The surface that this binder covers on its target, an intein from Bacteroidota, is a patchwork of loops and strands bearing aromatic and aliphatic side chains, bordered by a lysine-rich helix. The binder is a 64-residue miniprotein that lays two helices across it. Nothing here was measured: all structures and effects on binding are computed predictions.

Target sequence: MKLNHILLSLFFILFTSITHAQNIKIKKDVVYVDSKECLTIGGDANNVSFYDLNDNEIIFLKYIHDSKYGSLYTKITFLDSKLSFTSKSYIFTKKLLIKKLIQDKTLKNCQLIPEKVERFVLKYDENVEQDNINVNITIDRN

Starting binder sequence: QKELQPSKMDIMEFKMVMQYILEQDKKNKPLSPEIQKQLEQFIKDAKDDFSPEELEVLEKAFLQ

Predicted structure:
């Protein structure tokens, strides 16, 4: 059987694929990573749930409008770790959130990595709701 | 292919982000490099995820 130029070309393609970022697309409430179903999306426009392929909710993304903290900010909760963060300088869209999670290796093989979630929260948390200095500590818990 | 429409969730997300960027533009003239980068990335992602027909619906919804 003759080795041909096709086999060598496939080898180079595999090497370049290793160096490329993963392809992320969101279509009809399904998150695809490298063309494979990874997560599903539910909820409503301001209360977005991300589910793993076992239908467990793993991430909750909330858009908060017209508050004392500004016209718009996001609150992201990782449900298994019970960690959350708020961001005002970045408006985390569904796609931006997933892209950041994959870039930071916090979502890997469509699973959240618990210790990486802690680091992700520390990296992106802007403590938007805790700028309130009053003794009235943020009682409206979501 | 008949009625390719973005979901209501997608329409609302698009409107929220575009309105936020416009509000940042009003505060900073010219638009800061960070906001420009966010806008460029957001538009690139929208072009990647939506058909031309869906993009037209998103644009019309924002401009209303």
């Amino acid at each position: 059987m003759k080795l041909n130029h096709i086999l060598l070309s496939l080898f180079f393609i595999l090497f370049t694929s290793i160096t490329h970022a993963q392809n992320i697309k969101i279509k009809k409430d399904v998150v695809y990573v490298d063309s494979k179903e990874c997560l599903t999306i539910g909820g409503d426009a301001n209360n977005v749930s991300f589910y793993d392929l076992n239908d467990n909710e793993i991430i909750f993304l909330k858009y908060i409008h017209d508050s004392k903290y500004g016209s718009l900010y996001t609150k992201i909760t990782f449900l298994d770790s019970k960690l959350s963060f708020t961001s005002k300088s970045y408006i985390f869209t569904k796609k931006l959130l997933i892209k950041k999670l994959i870039q930071d290796k916090t979502l890997k093989n469509c699973q959240l990595i618990p210790e990486k979630v802690e680091r992700f929260v520390l990296k992106y948390d802007e403590n938007v709701e805790q700028d309130n200095i009053n003794v009235n500590i943020t009682i409206d818990r979501n | 292919q008949k009625e390719l429409q973005p979901s209501k969730m997608d329409i609302m997300e698009f409107k929220m982000v575009m309105q936020y960027i416009l509000e940042q533009d009003k505060k900073n003239k010219p638009l800061s490099p960070e906001i420009q980068k966010q806008l460029e990335q957001f538009i690139k992602d929208a072009k990647d995820d939506f058909s031309p027909e869906e993009l037209e619906v998103l644009e019309k919804a924002f401009l209303q």

At the start, the binder's first helix sets M9, M12, M16 and Y20 against the target's loops and strands, while D10 and E13 pair with target K94. The second helix rests F42 on target T93 and turns D45, D48 and D49 toward nearby lysines. Each mutant is built on the best design so far and compared with it.

Q38D+D49L changes the binder's second helix, where Q38 hydrogen-bonds to the backbone of target S89 and D49 forms a salt bridge with target K95. Computationally, this mutant binds much less favorably than the starting design, which is kept. It cannot be placed reliably on the target, so its contacts are unknown. Losing the charge pair with K95 may contribute, but the two substitutions are not separated here.

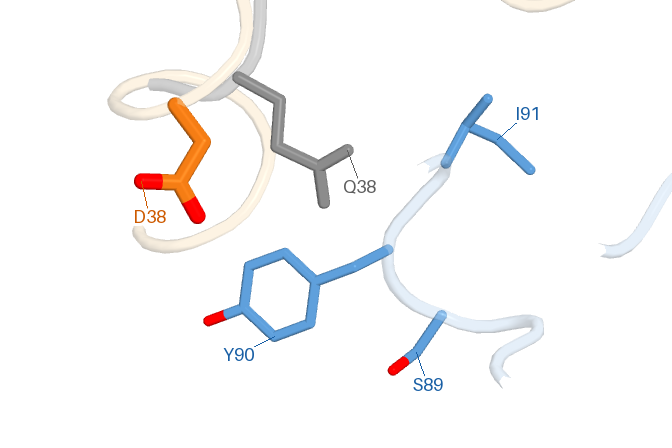
Q38D overlaid on the earlier pose near target S89, Y90 and I91, with the old side chain in gray, the new one in orange and target residues in blue. These views use one predicted model apiece and draw its polar contacts as dashes; the text follows the consensus of the predictions, so the two can differ.

E13F+D45W replaces two acids with aromatics. Binder E13 hydrogen-bonds to target Y63, touches T93 and engages both the backbone and the charge of K94; binder D45 lies against target K95 and pairs with K99. The mutant's predicted affinity falls sharply, and it is set aside. No dependable binding mode emerges, plausibly because neither ring can reproduce a carboxylate's polar interactions.

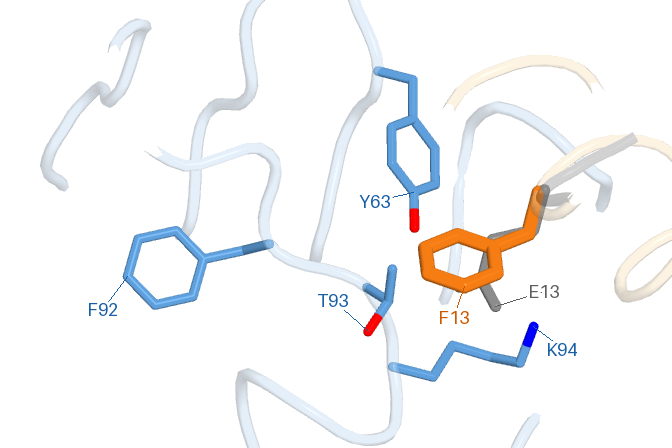
E13F overlaid on the earlier pose, with target Y63, T93 and K94.

S7T adds a methyl group to a binder loop residue that has no lasting target contact. The modelled complex is likely tighter than the starting one, and S7T is carried forward. T7 now rests against target K28, so the gain may come from a little extra nonpolar contact with the lysine's side chain.

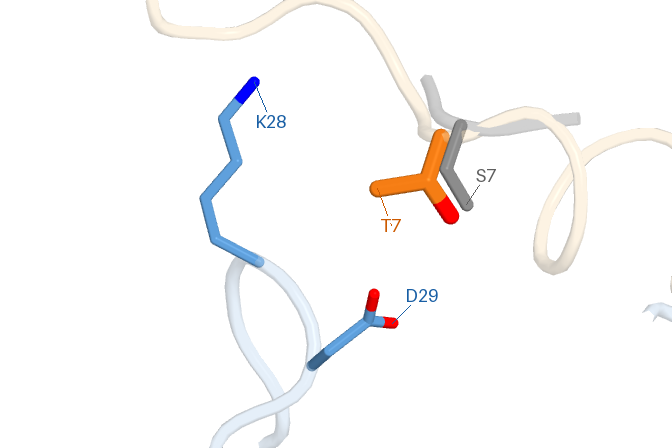
S7T beside target K28 and D29.

D25E lengthens an acid in the binder's first helix that does not consistently touch the target. In the prediction, this mutant binds comparably to the S7T design, which remains the best design so far. The binder shifts, E25 meets target I6, and binder K47 and E59 reach target L14 and F11. These contacts with the target's hydrophobic N-terminal stretch bring no evident benefit.

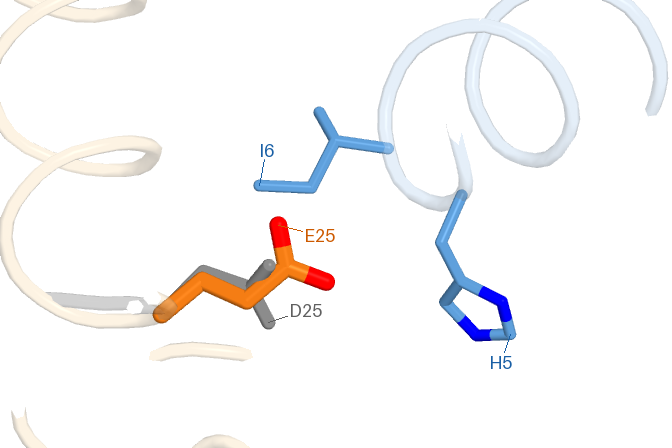
D25E near target H5 and I6, with the previous binder overlaid on the new pose.

M9Q+Q38D alters both helices. Binder M9 lies among target I41, D44, V48 and K94, and in the S7T design Q38 hydrogen-bonds to the backbone of target S89 and I91. Predicted affinity increases, making S7T+M9Q+Q38D the best design so far. In a shifted pose, Q9 retains much of the methionine's packing and adds hydrogen bonds to target K94 and the backbone of G42 and D44. D38 lies against target L96 and forms salt bridges with K99 and K100. An amide seems suited to the exposed loop backbone, and an acid to the lysines, though neither can be credited alone. Binder M12 also gains target N46 and Y63, while T7 leaves target K28 and E13 loses its salt bridge to target K94.

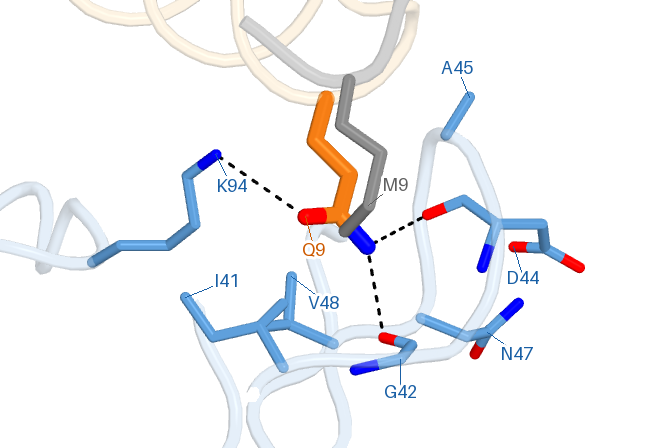
M9Q among target G42, D44, A45, V48 and K94.

E13L+I35L places leucine at two binder positions. E13 still hydrogen-bonds to target Y63 and the K94 backbone, and I35 touches target Y90. The complex is predicted to be far looser, and neither substitution is kept. The model finds no convincing placement. Leucine's side chain cannot make the glutamate's hydrogen bonds, a likely cause, although I35L may share the cost.

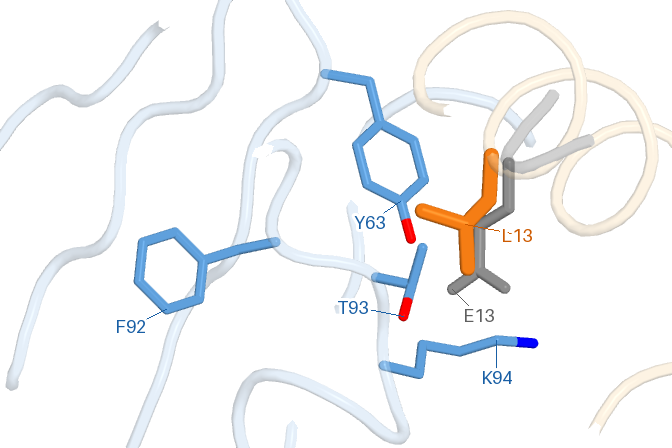
E13L overlaid on the earlier pose, with target Y63, T93 and K94.

E34N+I35T changes neighboring binder residues that both touch target Y90; E34 also hydrogen-bonds to it and pairs with target K100. Computationally, the mutant binds far less favorably than the best design so far and is dropped. N34 holds on to Y90 but has no charge to offer K100. T35 hydrogen-bonds to the backbone of target S89 and touches I91, while binder M12 loses target Y63 and H65. The new contacts apparently do not repay these losses.

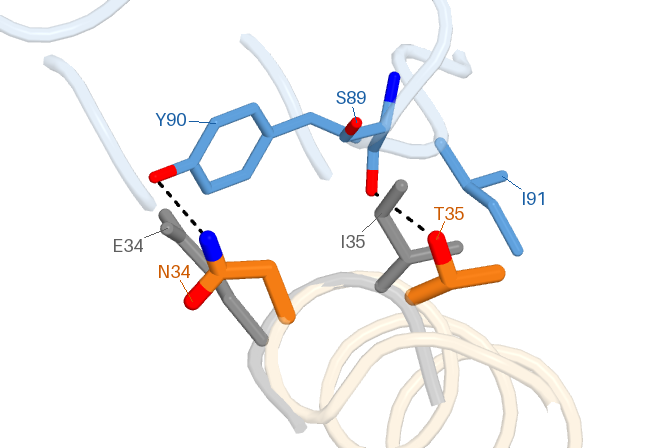
E34N+I35T near target S89, Y90 and I91, with the previous binder overlaid on the new pose.

E34N+Q41E again replaces the binder's partner for target Y90 and K100, and puts an acid at Q41, which has no regular contact. Predicted affinity decreases greatly, so the pair is not retained. E41 meets target L96 and forms a salt bridge with K99, and N34 keeps target Y90. The pose shifts, however, and binder K8, Q9 and M12 each lose some packing. An acid further along the helix does not appear to stand in for E34.

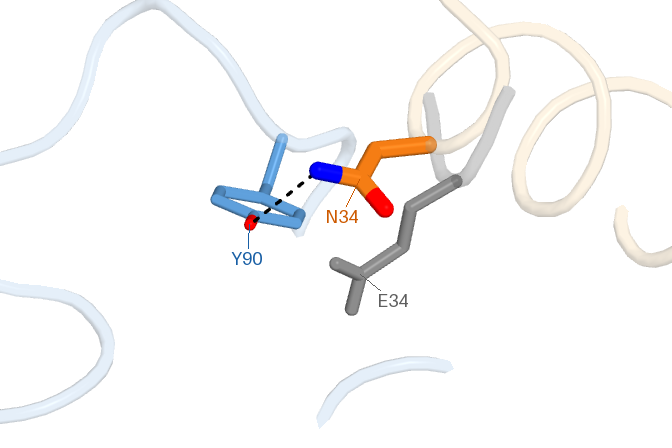
E34N beside target Y90, with the previous binder overlaid on the new pose.

I43L changes the branching of a second-helix residue with no persistent target contact. The modelled complex is likely no different in strength, and I43 stays. L43 touches target L10, and binder I35 gains target S89. As with D25E, reaching the target's N-terminal stretch seems to add little.

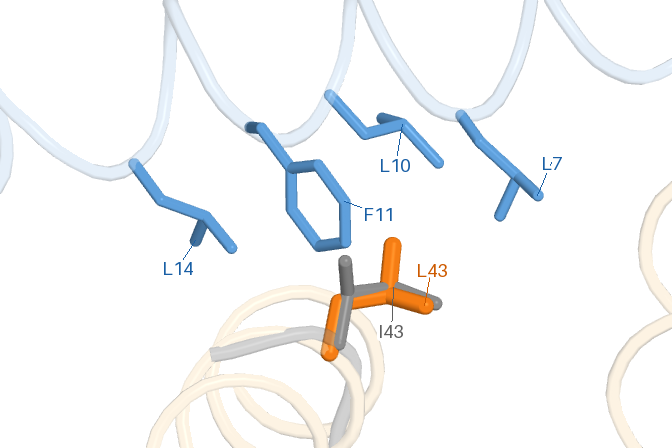
I43L near target L7, L10, F11 and L14, with the previous binder overlaid on the new pose.

E34N alone replaces the binder glutamate that contacts target Y90 and K100. The binder carrying it is computed to bind less favorably, and E34 is kept. N34 preserves the hydrogen bond and packing with Y90, but the salt bridge is gone, the binder moves, and Q9 loses its bond to the backbone of target G42. The charge pair probably helps hold the pose. The larger losses with I35T or Q41E suggest that each adds a cost alongside E34N.

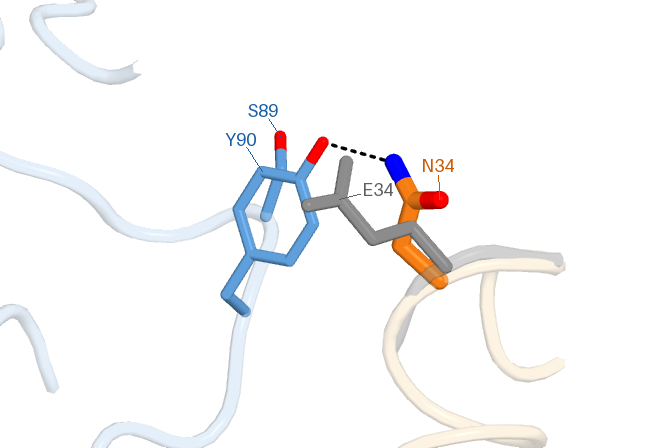
E34N near target S89 and Y90, with the previous binder overlaid on the new pose.

M16L+F42S alters two hydrophobic binder residues: M16 nestles among target Y63, H65, L72 and I91, and F42 covers target T93. The mutant's expected affinity drops steeply, and it is discarded. L16 no longer reaches I91, while S42 leaves T93 and only grazes target L96. Poorer packing from both helices is a reasonable explanation.

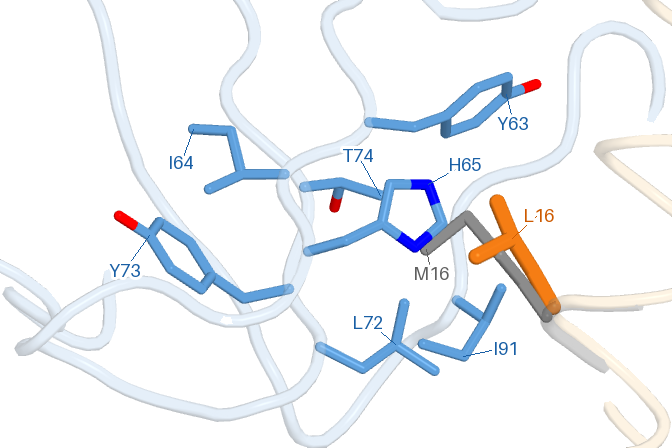
M16L among target Y63, H65, L72 and I91.

Q5L+Y20D changes binder Q5, a loop residue that just brushes target I26, and Y20, which lies against target S89 and I91 and hydrogen-bonds to the S89 backbone. The predicted complex is much looser, leaving the best design so far unchanged. No reliable pose is obtained. Aspartate is probably too short and polar to replace the ring, though an effect of Q5L cannot be excluded.

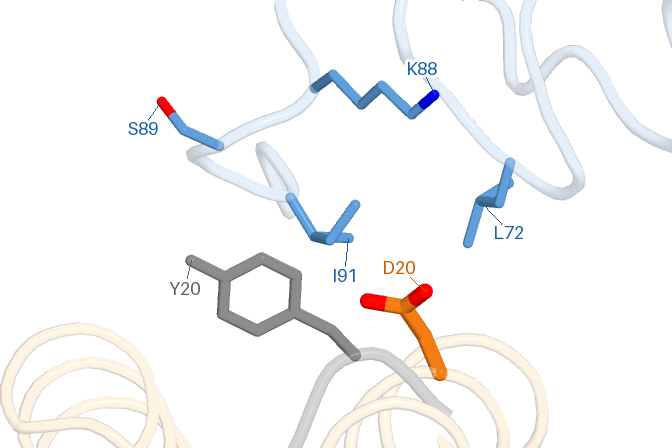
Y20D with target L72, K88, S89 and I91.

M16L+Q19Y changes successive turns of the binder's first helix, where M16 contacts target Y63, H65, L72 and I91, and Q19 also touches L72. Computationally, this mutant binds less favorably and is not adopted. In a shifted pose, Y19 still touches only L72, and L16 loses H65 and I91. Binder E34 trades its hydrogen bond with target Y90 for one with Y124. The added ring seems not to offset the thinner packing at position 16.

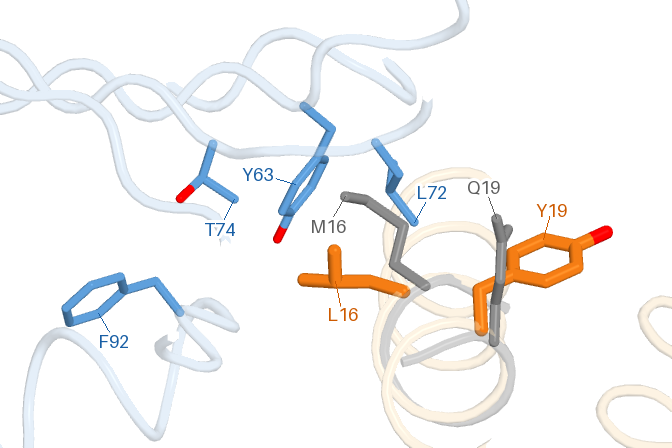
M16L+Q19Y near target Y63, L72, T74 and F92, with the previous binder overlaid on the new pose.

M12N+K37L replaces binder M12, which spans target A45, N46, Y63 and H65, and K37, which has no stable contact. Predicted affinity decreases, and both original residues stay. N12 hydrogen-bonds to target N46 and the A45 backbone but misses the aromatic residues, and binder E13 loses target Y63. L37 remains out of contact, so the shorter side chain at position 12 is the likelier cause, although it is not tested alone.

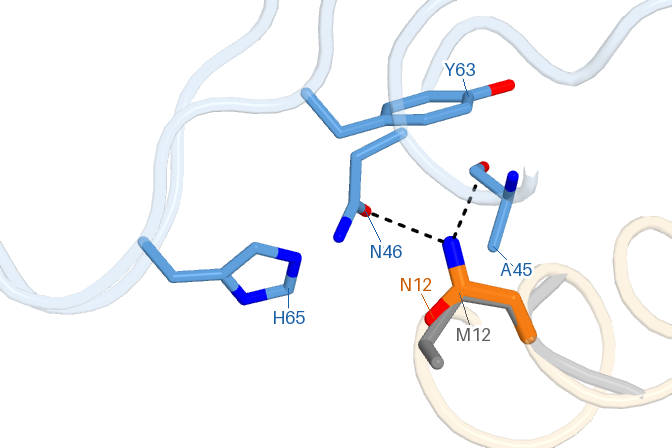
M12N among target A45, N46, Y63 and H65, with the previous binder overlaid on the new pose.

M16L alone puts a branched side chain where the binder's methionine meets target Y63, H65, L72 and I91. The modelled complex is likely looser, and M16 is retained. Leucine loses I91, as in every mutant containing it, which suggests that methionine's length and flexibility are needed to span this patch. By comparison, F42S appears to deepen the loss, whereas Q19Y makes little evident difference.

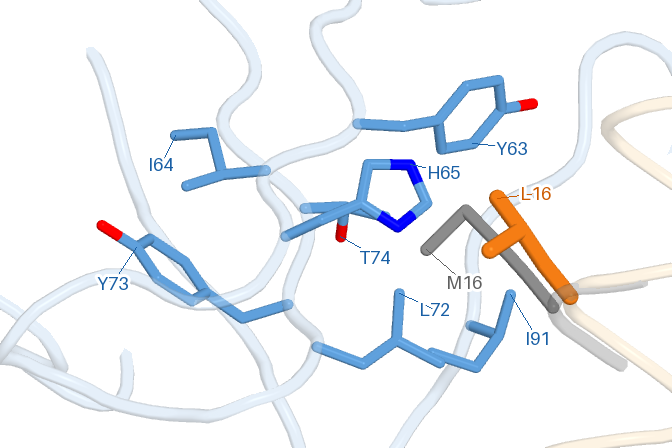
M16L beside target Y63, H65, L72 and I91.

E13K+Y20F reverses the charge of binder E13, which hydrogen-bonds to target Y63 and the K94 backbone, and removes the hydroxyl of binder Y20, which bonds to the backbone of target S89. The mutant is computed to bind far less favorably and is set aside. Its position on the target is uncertain. A lysine near target K94 and K95 could be repelled, and the missing hydroxyl may also matter.

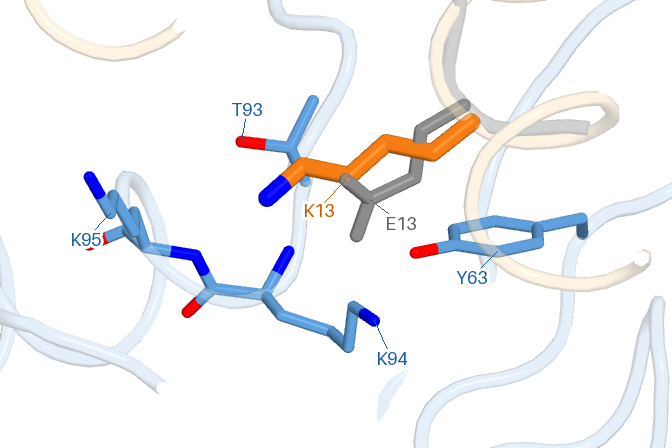
E13K overlaid on the earlier pose, with target Y63, T93, K94 and K95.

K2E reverses the charge of a binder loop residue that only skims target K28. Predicted affinity is maintained, and the substitution is not taken up. The pose shifts and binder E3 touches K28, but E2 finds no lasting partner, consistent with a peripheral position.

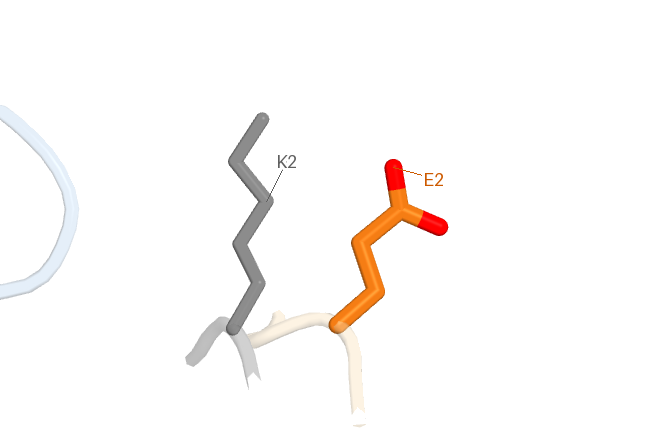
K2E with the previous binder overlaid on the new pose and no target residue close enough to draw.

The best design overall is S7T+M9Q+Q38D. Its interface is modelled with confidence, and it is predicted to bind far more favorably than the starting design.

Final binder sequence: QKELQPTKQDIMEFKMVMQYILEQDKKNKPLSPEIQKDLEQFIKDAKDDFSPEELEVLEKAFLQ

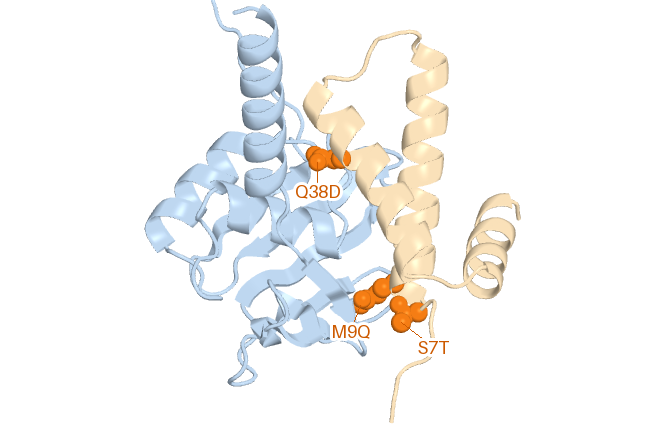
The whole final complex, with the target in pale blue, the binder in pale orange and the side chains that differ from the start as orange spheres.

Against this target, the predictions favor a first helix that combines hydrogen bonding with long, flexible hydrophobic side chains. Binder Q9, introduced together with D38, bonds to the backbone of target G42 and D44. Binder E13 engages target Y63 and K94, and every mutant replacing it fares far worse, though each carries a second substitution. Methionines at binder positions 12 and 16 cover the patch around target Y63 and H65, with M16 extending to I91, and binder Y20 offers both a ring and a hydroxyl to the target's S89 loop.

On the second helix, the predictions favor acids facing the target's lysines: E34 for K100, D38 for K99 and K100, D45 for K95, and D49 for K25 and K95. They also favor a large hydrophobic residue at binder position 42, over target T93. In the binder's N-terminal loop, threonine at position 7 is preferred to serine, although its contact does not persist. The predictions argue against neutralizing E34, putting a nonpolar or positive residue at position 13, or shortening the side chains that pack against the target. Extra contacts with the target's N-terminal stretch offer no expected gain.